Interviewer: What chemical problem does this binding site pose?

Designer: It is a mixed surface. The target, a GIY-YIG nuclease family protein from Bacillales, offers greasy patches beside a strand, with acidic side chains around them and a few basic ones close by. A binder has to bury oily groups and also place its charges carefully. Nothing here has been measured: the structures and the effects of every mutation are computed.

Interviewer: These are the two chains we start from.

Target sequence: MREIDLLSFLDLFSSKVKGSLFLRGMKTNIETLRMDNSFIEEIKNECGIYYFIQDEQIVYVGRALPSVGLKSRILNQINAFGDTKWDTVINDNKTEIGVIIFEDFDQWYFISALEHFLIEKLERPIFNKRC

Starting binder sequence: SPSIESYPLSRNADRASVLRLARKIAERYGAPSSRRRLVRLLRARGFSPDETRRLVAEIHAEVLRRAARR

Co-folded model of the target and the binder:
């Protein structure tokens, strides 16, 4: 499943919500994130969904609730230890990281539902297939 | 890519809902610090540059007045 599929499923999720979801997307890659703090600075006070793209495939979808935030979750993922397959993702400079920012912080309770919805619709990305 | 995509935005958000969110953002981040977020929100929702500048100024003035009352 590709990023275009994720964005289509995001539109589908949004269409099922009464009222309006206020969402904003941003994207970077490992190389740019390592060399430039601008992406991290933009998300440091934001919450929502993050996802990793390797070789044009969505390989992981995660969430960041307001109590933790997108910055902390993404930095934890790119500094994770002990999985040699995951290391191939975060050591690839072309790996992309996207975020879906919830601009209305009172809508935070949709974050976990959206994460689960995307994981199911994307047919469980390879790193979301944990026991 | 040099463009950072805002995606997706609610197609059915009315003006009152957008302005309510704008005020919440200004209260959370403060009058000077919220300017960039407010401009981004309003421009993405079709507000003109002139109306955006006017609304941001009005919202920030409200925040500052409320802060002055303690």
């Amino acid at each position: 499943m590709r990023e275009i599929d994720l964005l289509s499923f995001l539109d589908l999720f949004s269409s099922k919500v009464k009222g309006s979801l206020f969402l904003r997307g941003m994207k970077t890659n490992i190389e740019t994130l390592r060399m430039d703090n601008s992406f991290i600075e933009e998300i440091k006070n934001e919450c929502g969904i993050y996802y990793f793209i390797q070789d044009e495939q969505i390989v992981y979808v995660g969430r960041a609730l307001p109590s933790v935030g997108l910055k902390s979750r993404i930095l934890n993922q790119i500094n994770a230890f002990g999985d040699t397959k995951w290391d191939t993702v975060i050591n690839d400079n072309k790996t992309e990281i996207g975020v879906i920012i919830f601009e209305d912080f009172d809508q935070w309770y949709f974050i976990s539902a959206l994460e689960h919805f995307l994981i199911e619709k994307l047919e469980r990305p390879i790193f979301n297939k944990r026991c | 890519s040099p463009s950072i995509e805002s995606y997706p935005l609610s197609r059915n958000a009315d003006r009152a809902s957008v302005l309510r969110l704008a005020r919440k953002i200004a209260e959370r981040y403060g009058a000077p610090s919220s300017r960039r977020r407010l401009v981004r929100l309003l421009r993405a929702r079709g507000f003109s540059p002139d109306e955006t500048r006017r609304l941001v100024a009005e919202i920030h003035a409200e925040v500052l007045r409320r802060a002055a009352r303690r």

Interviewer: How does that binder sit on the target?

Designer: In the model, its N-terminal loop runs along the target's strand. Binder Ile4 packs against target Met26, Leu9 against Leu23, and the backbone of Tyr7 hydrogen-bonds with the backbone of Gly25. Helix 1 brings Leu21 to Phe22 and Lys24 to Asp104 and Asp106. Helix 2 supplies arginines facing target acids. This is the first parent sequence.

Interviewer: Take p.Glu5Phe in the loop, p.Leu21Tyr in helix 1 and p.Arg40Asn in helix 2, all together. Would they likely compromise the binder's hold on the target?

Designer: Yes, badly, by prediction, so the parent sequence stays. In the parent, Glu5 only grazes target Gly25 and Met26. Leu21 packs on Phe22, Glu103 and Asp104, while Arg40 pairs with Glu42 but also sits near the like-charged Arg24. The mutant has no reliably modelled pose, so its new contacts can't be read. Tyrosine's extra bulk may not suit the spot Leu21 fills, but three mutations came at once and none can be singled out.

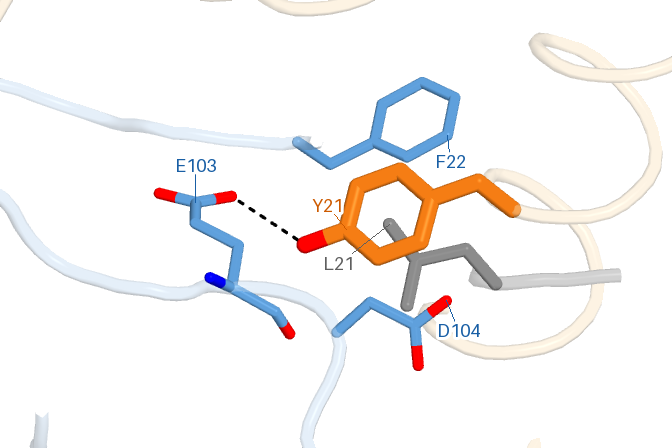
Close-up of p.Leu21Tyr, with the old side chain gray, the new one orange, and the target's Phe22, Glu103 and Asp104 blue. The close-ups each come from a single predicted structure, whose polar contacts are dashed; only those that persist from model to model count as bonds in the text.

Interviewer: I'm working through a panel of designs and would appreciate your view. Do p.Tyr7Glu and p.Ser10Gly in the loop, with p.Arg53Ala in helix 3, make the binder stick better?

Designer: Yes, binding is predicted to improve, and this mutant becomes the parent sequence. Residue 7 keeps its hydrogen bond with Gly25, plausibly because the backbone makes it, whatever the side chain. Residue 10 trades a faint touch on target Leu21 for one on Asp11 and Ser14, and residue 53 has no steady contact before or after. Elsewhere, Arg40 adds a salt bridge with Glu46, while Val18 loses its packing on Phe22. These contacts don't show which mutation helps.

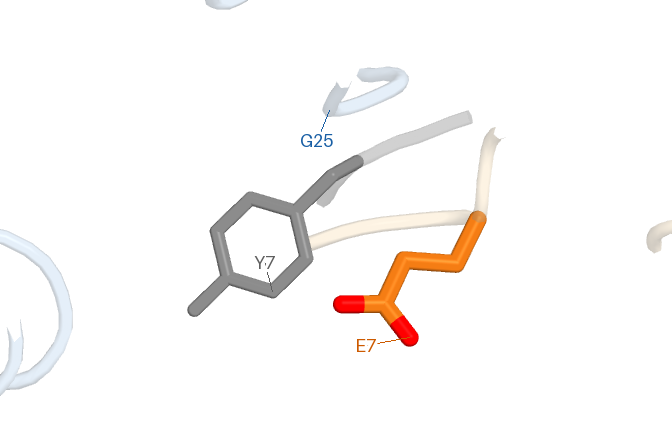
Close-up of p.Tyr7Glu near the target's Gly25, with the old binder laid onto the new pose.

Interviewer: Claim: the p.Glu5Arg mutant, changed in the loop, is a better binder than the parent sequence. Agree or disagree?

Designer: Disagree; the two are predicted to be about equal, and the parent sequence stays. Glu5 lightly touches target Gly25 and Met26, and Arg5 does the same while also reaching Lys27. Even a full reversal of charge seems to matter little where contact is this thin.

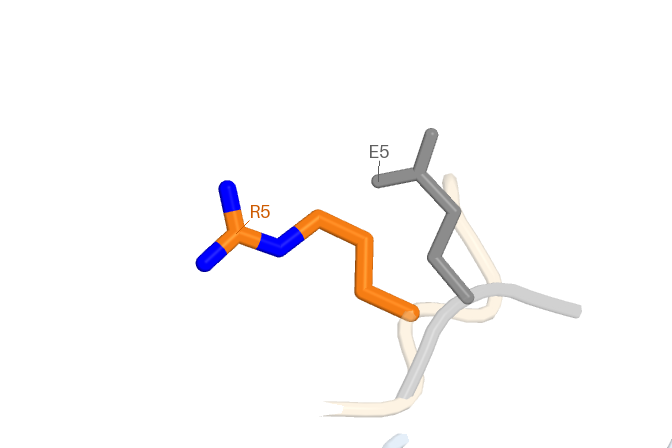
Close-up of p.Glu5Arg; no target residue is close enough to be drawn.

Interviewer: Is binding better after p.Lys24Met in helix 1 and p.Arg40Leu in helix 2, or not?

Designer: Not. It is predicted to be far worse, and the parent sequence stays. Lys24 forms salt bridges with target Asp104 and Asp106, and Arg40 does so with Glu42 and Glu46. Methionine and leucine carry no charge, so neither can replace those pairings. That probably contributes, though the mutant's pose is unreliable and the pair can't be separated.

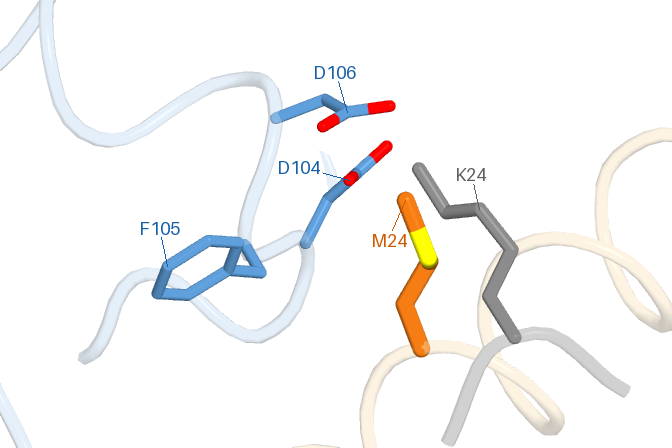
Close-up of p.Lys24Met with the target's Asp104, Phe105 and Asp106.

Interviewer: Does p.Lys24Thr, on its own in helix 1, improve binding, or is it a liability?

Designer: It's a serious liability by prediction, and the parent sequence stays. Lys24 bridges to target Asp104 and Asp106; Thr24 is left without a steady contact. Threonine is shorter and uncharged, which probably explains the loss. With only one residue changed, the effect belongs to this position.

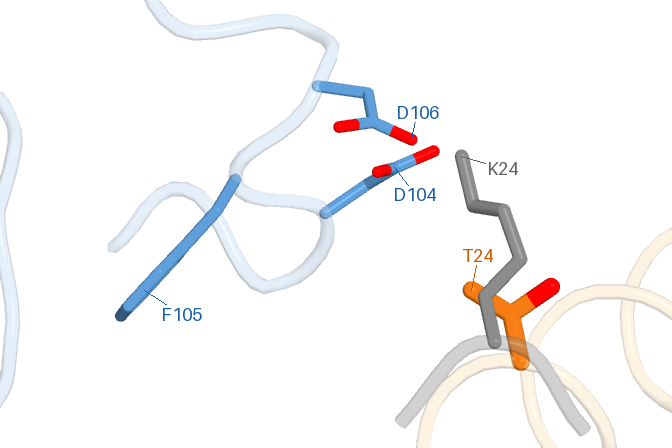
Close-up of p.Lys24Thr with the target's Asp104, Phe105 and Asp106.

Interviewer: Would p.Glu7Lys in the loop plus p.Arg37Ile in helix 2 likely compromise the hold on the target?

Designer: Yes, severely, according to the predictions. The parent sequence stays. Residue 7 contributes its backbone hydrogen bond with Gly25, and Arg37 a salt bridge with target Glu46. Isoleucine has no charge to offer Glu46, a likely part of the problem. The mutant's pose can't be trusted, though, so the share due to Lys7 is unknown.

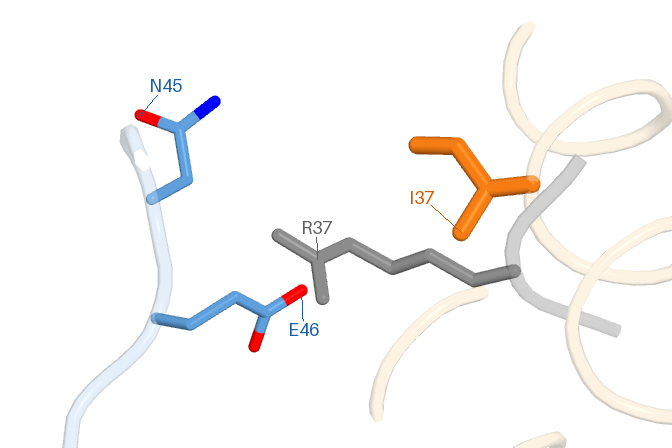
Close-up of p.Arg37Ile with the target's Asn45 and Glu46, the mutant laid onto the parent's pose.

Interviewer: The next in my panel is p.Arg11Lys, in the loop. Does it make the binder stick better?

Designer: No, binding is predicted to stay roughly where it was, and so does the parent sequence. Arg11 packs on target Ser15, whereas Lys11 uses its side chain to hydrogen-bond to the backbone of Gly19. One modest contact replaces another and the positive charge is kept, which fits a neutral result.

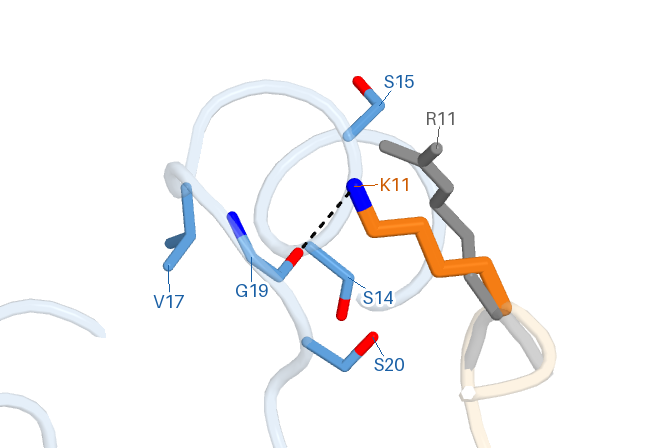
Close-up of p.Arg11Lys with the target's Ser14, Ser15, Val17, Gly19 and Ser20.

Interviewer: Claim: the mutant with p.Arg37Ser, p.Arg40Asp and p.Arg45Tyr, all in helix 2, is a better binder than the parent sequence. Agree or disagree?

Designer: Disagree; it is predicted to bind far worse, and the parent sequence stays. Arg37 pairs with target Glu46, Arg40 with Glu42 and Glu46, and Arg45 with Glu103. The mutant removes three positive charges facing acids and makes one of them negative, so lost attraction is a reasonable inference. No dependable pose exists to show how the blame divides.

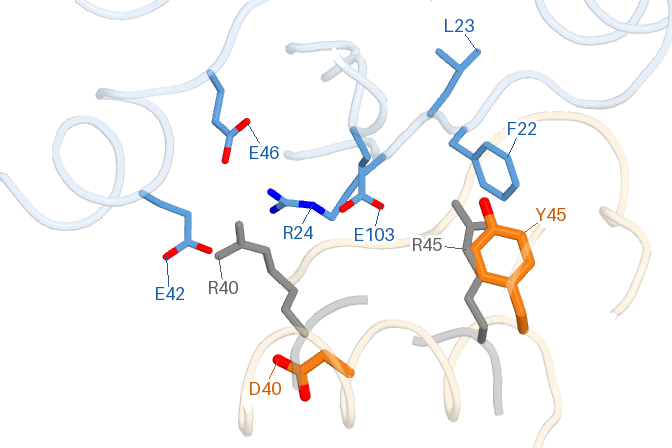
Close-up of p.Arg45Tyr and p.Arg40Asp with the target's Phe22, Leu23, Arg24, Glu42, Glu46 and Glu103.

Interviewer: Is binding better after p.Arg28Leu, a single mutation in helix 1, or not?

Designer: Not. It's predicted to be much worse, and the parent sequence stays. Arg28 packs against target Phe105. Leucine could in principle pack on an aromatic ring too, so the listed contact doesn't explain the size of the drop, and the mutant's own pose is too uncertain to help. What the prediction does say is that this position is sensitive.

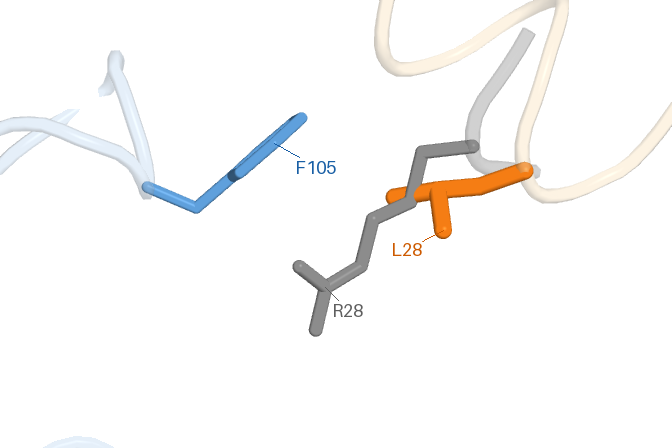
Close-up of p.Arg28Leu with the target's Phe105, the mutant laid onto the parent's pose.

Interviewer: Do p.Ser6Pro and p.Ala13Thr in the loop, with p.Arg37Leu in helix 2, improve binding, or are they a liability?

Designer: Together they're a heavy liability by prediction, and the parent sequence stays. Ser6 hydrogen-bonds with target Arg24 and packs on Met26, Ala13 packs on Phe22, and Arg37 bridges to Glu46. Leucine can't form that last salt bridge, which probably hurts. With no trustworthy pose, the effects of Pro6 and Thr13 stay unresolved.

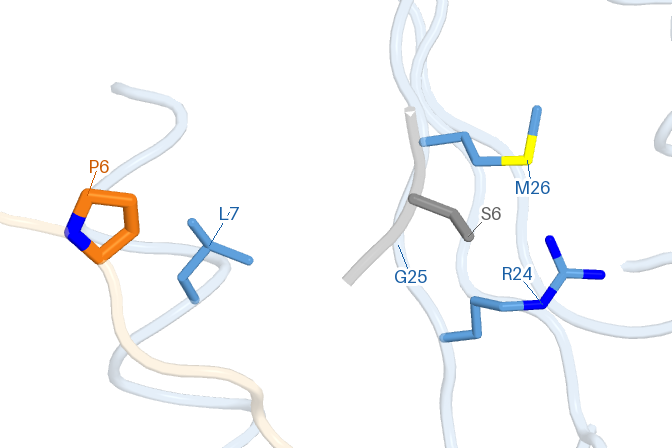
Close-up of p.Ser6Pro with the target's Leu7, Arg24, Gly25 and Met26, the mutant laid onto the parent's pose.

Interviewer: Would p.Leu9Ile, in the loop, likely compromise the hold on the target?

Designer: Yes, it's predicted to weaken it, and the parent sequence stays. Both side chains pack on target Leu10, Leu23, Arg24, Gly25 and Ile100, and both residues keep the backbone hydrogen bond with Leu23. Away from the mutation, Arg40 loses its salt bridge with Glu46. The local contacts don't account for the drop; isoleucine's different shape may simply fill the space less well.

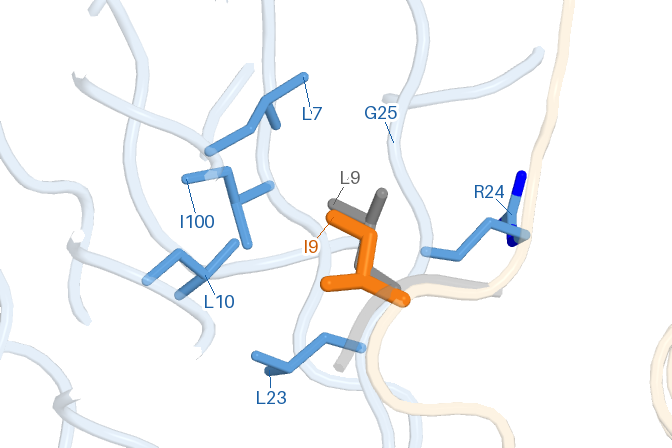
Close-up of p.Leu9Ile with the target's Leu7, Leu10, Leu23, Arg24, Gly25 and Ile100.

Interviewer: What's your view of p.Gly10Asn and p.Arg11Gln in the loop with p.Arg37Lys in helix 2? Does the combination make the binder stick better?

Designer: No, it is predicted to make binding worse, and the parent sequence stays. Asn10 gains a side-chain hydrogen bond to the backbone of target Leu21 and packs on it, where Gly10 only brushes Asp11 and Ser14. Gln11 loses the packing on Ser15. Lys37 still bridges to Glu46, as expected from its positive charge. The new contact evidently doesn't compensate, but the culprit can't be identified.

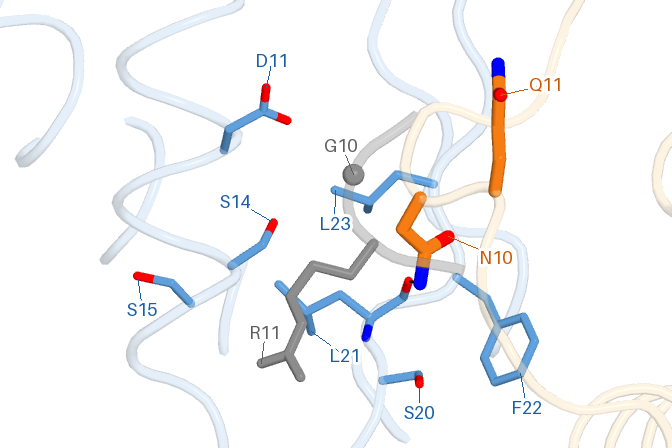
Close-up of p.Gly10Asn and p.Arg11Gln with the target's Asp11, Ser14, Ser15, Ser20, Leu21, Phe22 and Leu23.

Interviewer: Claim: the mutant with p.Glu7Thr and p.Pro8Ala, neighbors in the loop, is a better binder than the parent sequence. Agree or disagree?

Designer: Agree, it is predicted to bind better, and it becomes the parent sequence. Thr7 keeps the backbone hydrogen bond with Gly25, and Ala8 touches target Leu23 and Arg24 as lightly as Pro8 did. The gains appear elsewhere: Leu9 also packs on Leu7, and the Arg37 side chain hydrogen-bonds to the backbone of Asn45. Those may help, but the two mutations aren't separated.

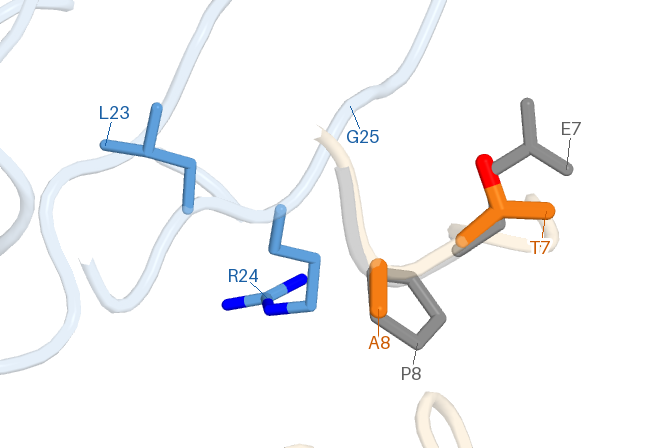
Close-up of p.Glu7Thr and p.Pro8Ala with the target's Leu23, Arg24 and Gly25.

Interviewer: Is binding better after p.Arg37Tyr and p.Arg45Glu, both in helix 2, or not?

Designer: Not. It's predicted to be far worse, and the parent sequence stays. Arg37 bridges to target Glu46 and hydrogen-bonds to the backbone of Asn45; Arg45 bridges to Glu103 and hydrogen-bonds to the backbone of Leu23. Glu45 would put a negative charge where a positive one met an acid, so repulsion is a likely factor. The pose is unreliable, and Tyr37 may share the blame.

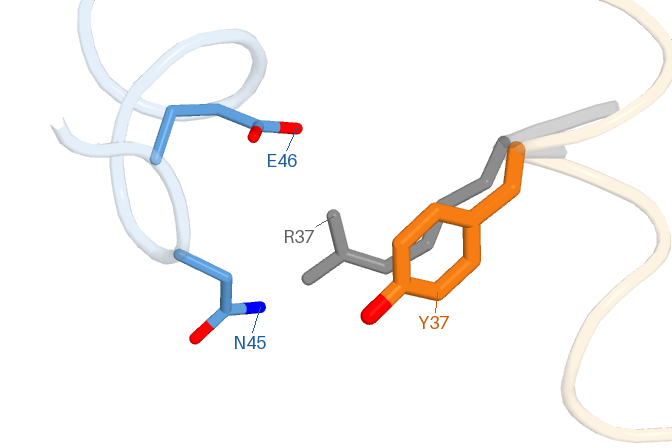
Close-up of p.Arg37Tyr with the target's Asn45 and Glu46, the mutant laid onto the parent's pose.

Interviewer: Do p.Leu9Asp and p.Gly10Lys, side by side in the loop, improve binding, or are they a liability?

Designer: They are a large liability by prediction, and the parent sequence stays. Leu9 sits among target Leu7, Leu10, Leu23 and Ile100, along with Arg24 and Gly25. A charged aspartate is poorly suited to such oily company, which probably matters most. Still, Gly10, which only skims Asp11 and Ser14, changes too, and the mutant's placement is unclear.

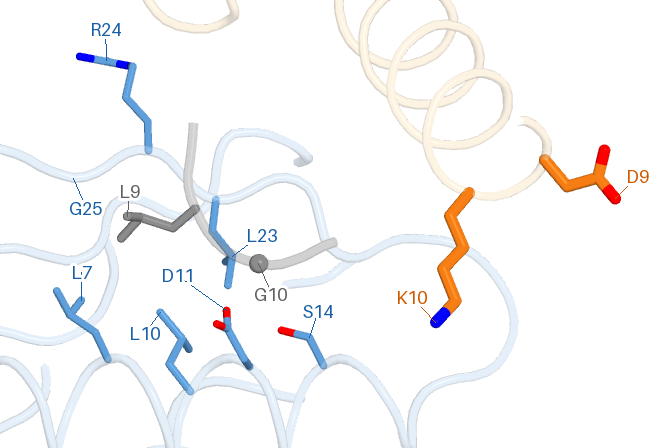
Close-up of p.Leu9Asp and p.Gly10Lys with the target's Leu7, Leu10, Asp11, Ser14, Leu23, Arg24 and Gly25, the mutant laid onto the parent's pose.

Interviewer: Would p.Ser17Ile and p.Leu21Tyr in helix 1, plus p.Arg40Glu in helix 2, likely compromise the hold?

Designer: Yes, strongly, by prediction, and the parent sequence stays. Ser17 just reaches target Phe22, Leu21 packs on Phe22, Glu103 and Asp104, and Arg40 bridges to Glu42 while crowding Arg24. Glu40 would face Glu42 with a matching negative charge, a plausible cost. Tyr21 again arrives alongside a change at 40, so its own effect stays hidden, and the pose offers no help.

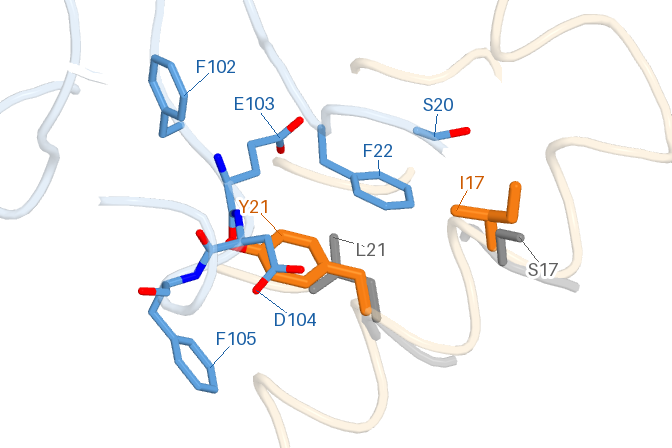
Close-up of p.Leu21Tyr and p.Ser17Ile with the target's Ser20, Phe22, Phe102, Glu103, Asp104 and Phe105, the mutant laid onto the parent's pose.

Interviewer: Now p.Arg40Ala alone, in helix 2. Does it make the binder stick better?

Designer: Yes, it's predicted to improve binding, and it becomes the parent sequence. Arg40 has a salt bridge with target Glu42 but lies close to Arg24, positive against positive. Ala40 gives up the bridge and still packs on Arg24. Relief from that repulsion may outweigh the lost attraction. As a single mutation, it earns the credit itself.

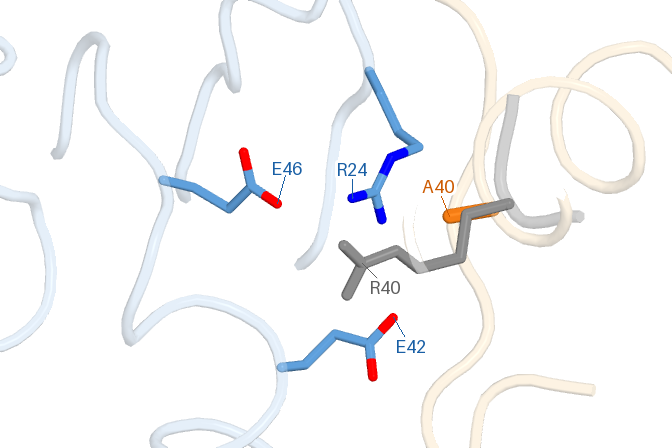
Close-up of p.Arg40Ala with the target's Arg24, Glu42 and Glu46.

Interviewer: Claim: the p.Arg45Leu mutant, also changed in helix 2, is a better binder than the parent sequence. Agree or disagree?

Designer: Disagree; it is predicted to bind far worse, and the parent sequence stays. The Arg45 side chain bridges to target Glu103 and hydrogen-bonds to the backbone of Leu23. Leucine's uncharged, nonpolar side chain can do neither, the likely reason for the loss. The pose is unreliable, but the effect clearly belongs to this one position.

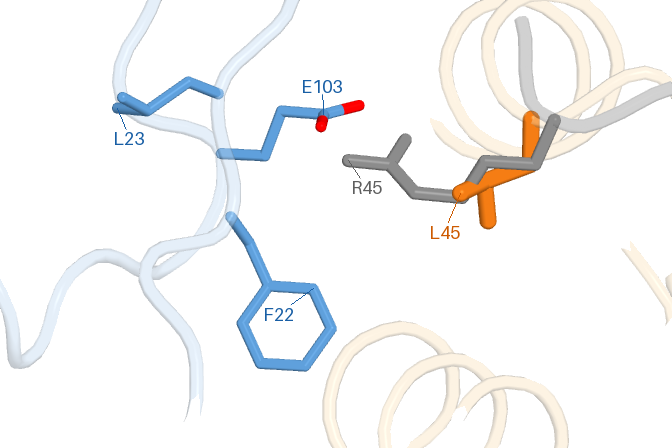
Close-up of p.Arg45Leu with the target's Phe22, Leu23 and Glu103, the mutant laid onto the parent's pose.

Interviewer: Is binding better after p.Leu41Phe and p.Arg45Gln, both in helix 2, or not?

Designer: Not. It's predicted to be far worse, and the parent sequence stays. Phe41 keeps the packing on target Glu103 and adds Phe22, yet Gln45 merely grazes Phe22, losing the salt bridge with Glu103 and the hydrogen bond to Leu23. Arg37 swaps its bond to the backbone of Asn45 for one to that of Glu103, and Ala40 comes off Arg24. Glutamine's lack of charge is probably important, though Phe41 isn't tested separately.

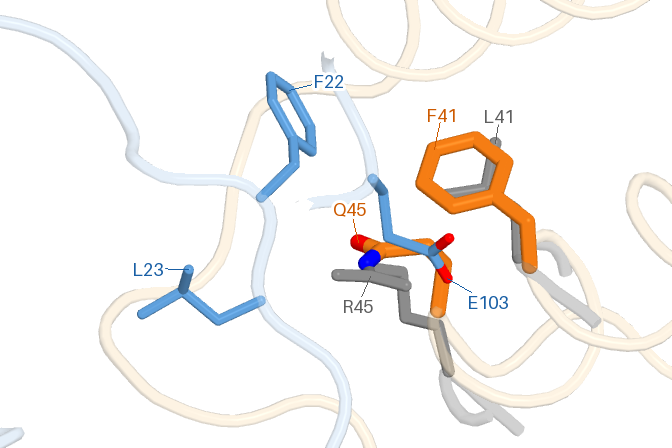
Close-up of p.Leu41Phe and p.Arg45Gln with the target's Phe22, Leu23 and Glu103.

Interviewer: So which design comes out on top?

Designer: The p.Arg40Ala mutant, which also carries Thr7, Ala8, Gly10 and Ala53. It is predicted to bind far better than the starting binder, with a confidently modelled interface.

Final binder sequence: SPSIESTALGRNADRASVLRLARKIAERYGAPSSRRRLVALLRARGFSPDETARLVAEIHAEVLRRAARR

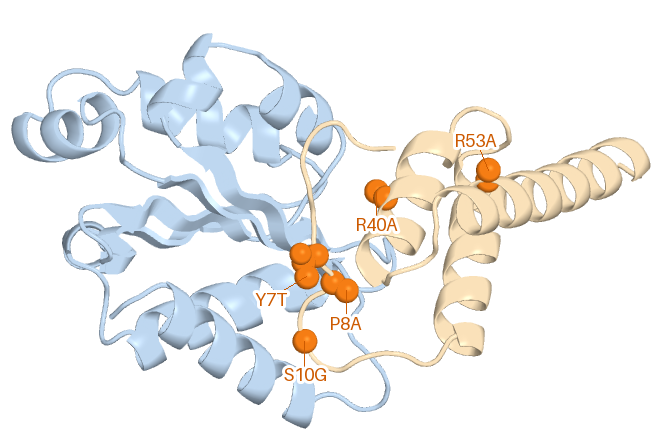
The whole final complex, target pale blue and binder pale orange, with the side chains that differ from the start as orange spheres.

Interviewer: What does this target want from a binder?

Designer: The predictions favor an oily loop and well-placed positive charges. In the loop, Leu9 belongs among Leu7, Leu10, Leu23 and Ile100: even isoleucine costs something there, and aspartate appears in a far worse pair. Residue 7 bonds to Gly25 through its backbone, and both glutamate and threonine keep that bond.

In the helices, keep Lys24 for Asp104 and Asp106, and Arg45 for Glu103 and the Leu23 backbone. Single mutations at each are predicted to be very costly. Arg28, against Phe105, is equally sensitive, for reasons the contacts leave open. Arg37 should probably stay positive for Glu46, but it was never changed alone, and the group containing lysine there also did worse. Leu21 is best left as it is, although tyrosine was tried only in company.

Interviewer: And what should a designer avoid?

Designer: Avoid removing positive charge that faces the target's acids, but don't add it everywhere. Near Arg24, a small alanine at position 40 is predicted to beat arginine; asparagine, leucine, aspartate and glutamate there appeared only in failing groups, so their own effects are unknown. Expect little from the edge: p.Glu5Arg and p.Arg11Lys are both predicted to be neutral. And don't judge by new contacts alone, since mutants that gained some were still predicted to bind worse.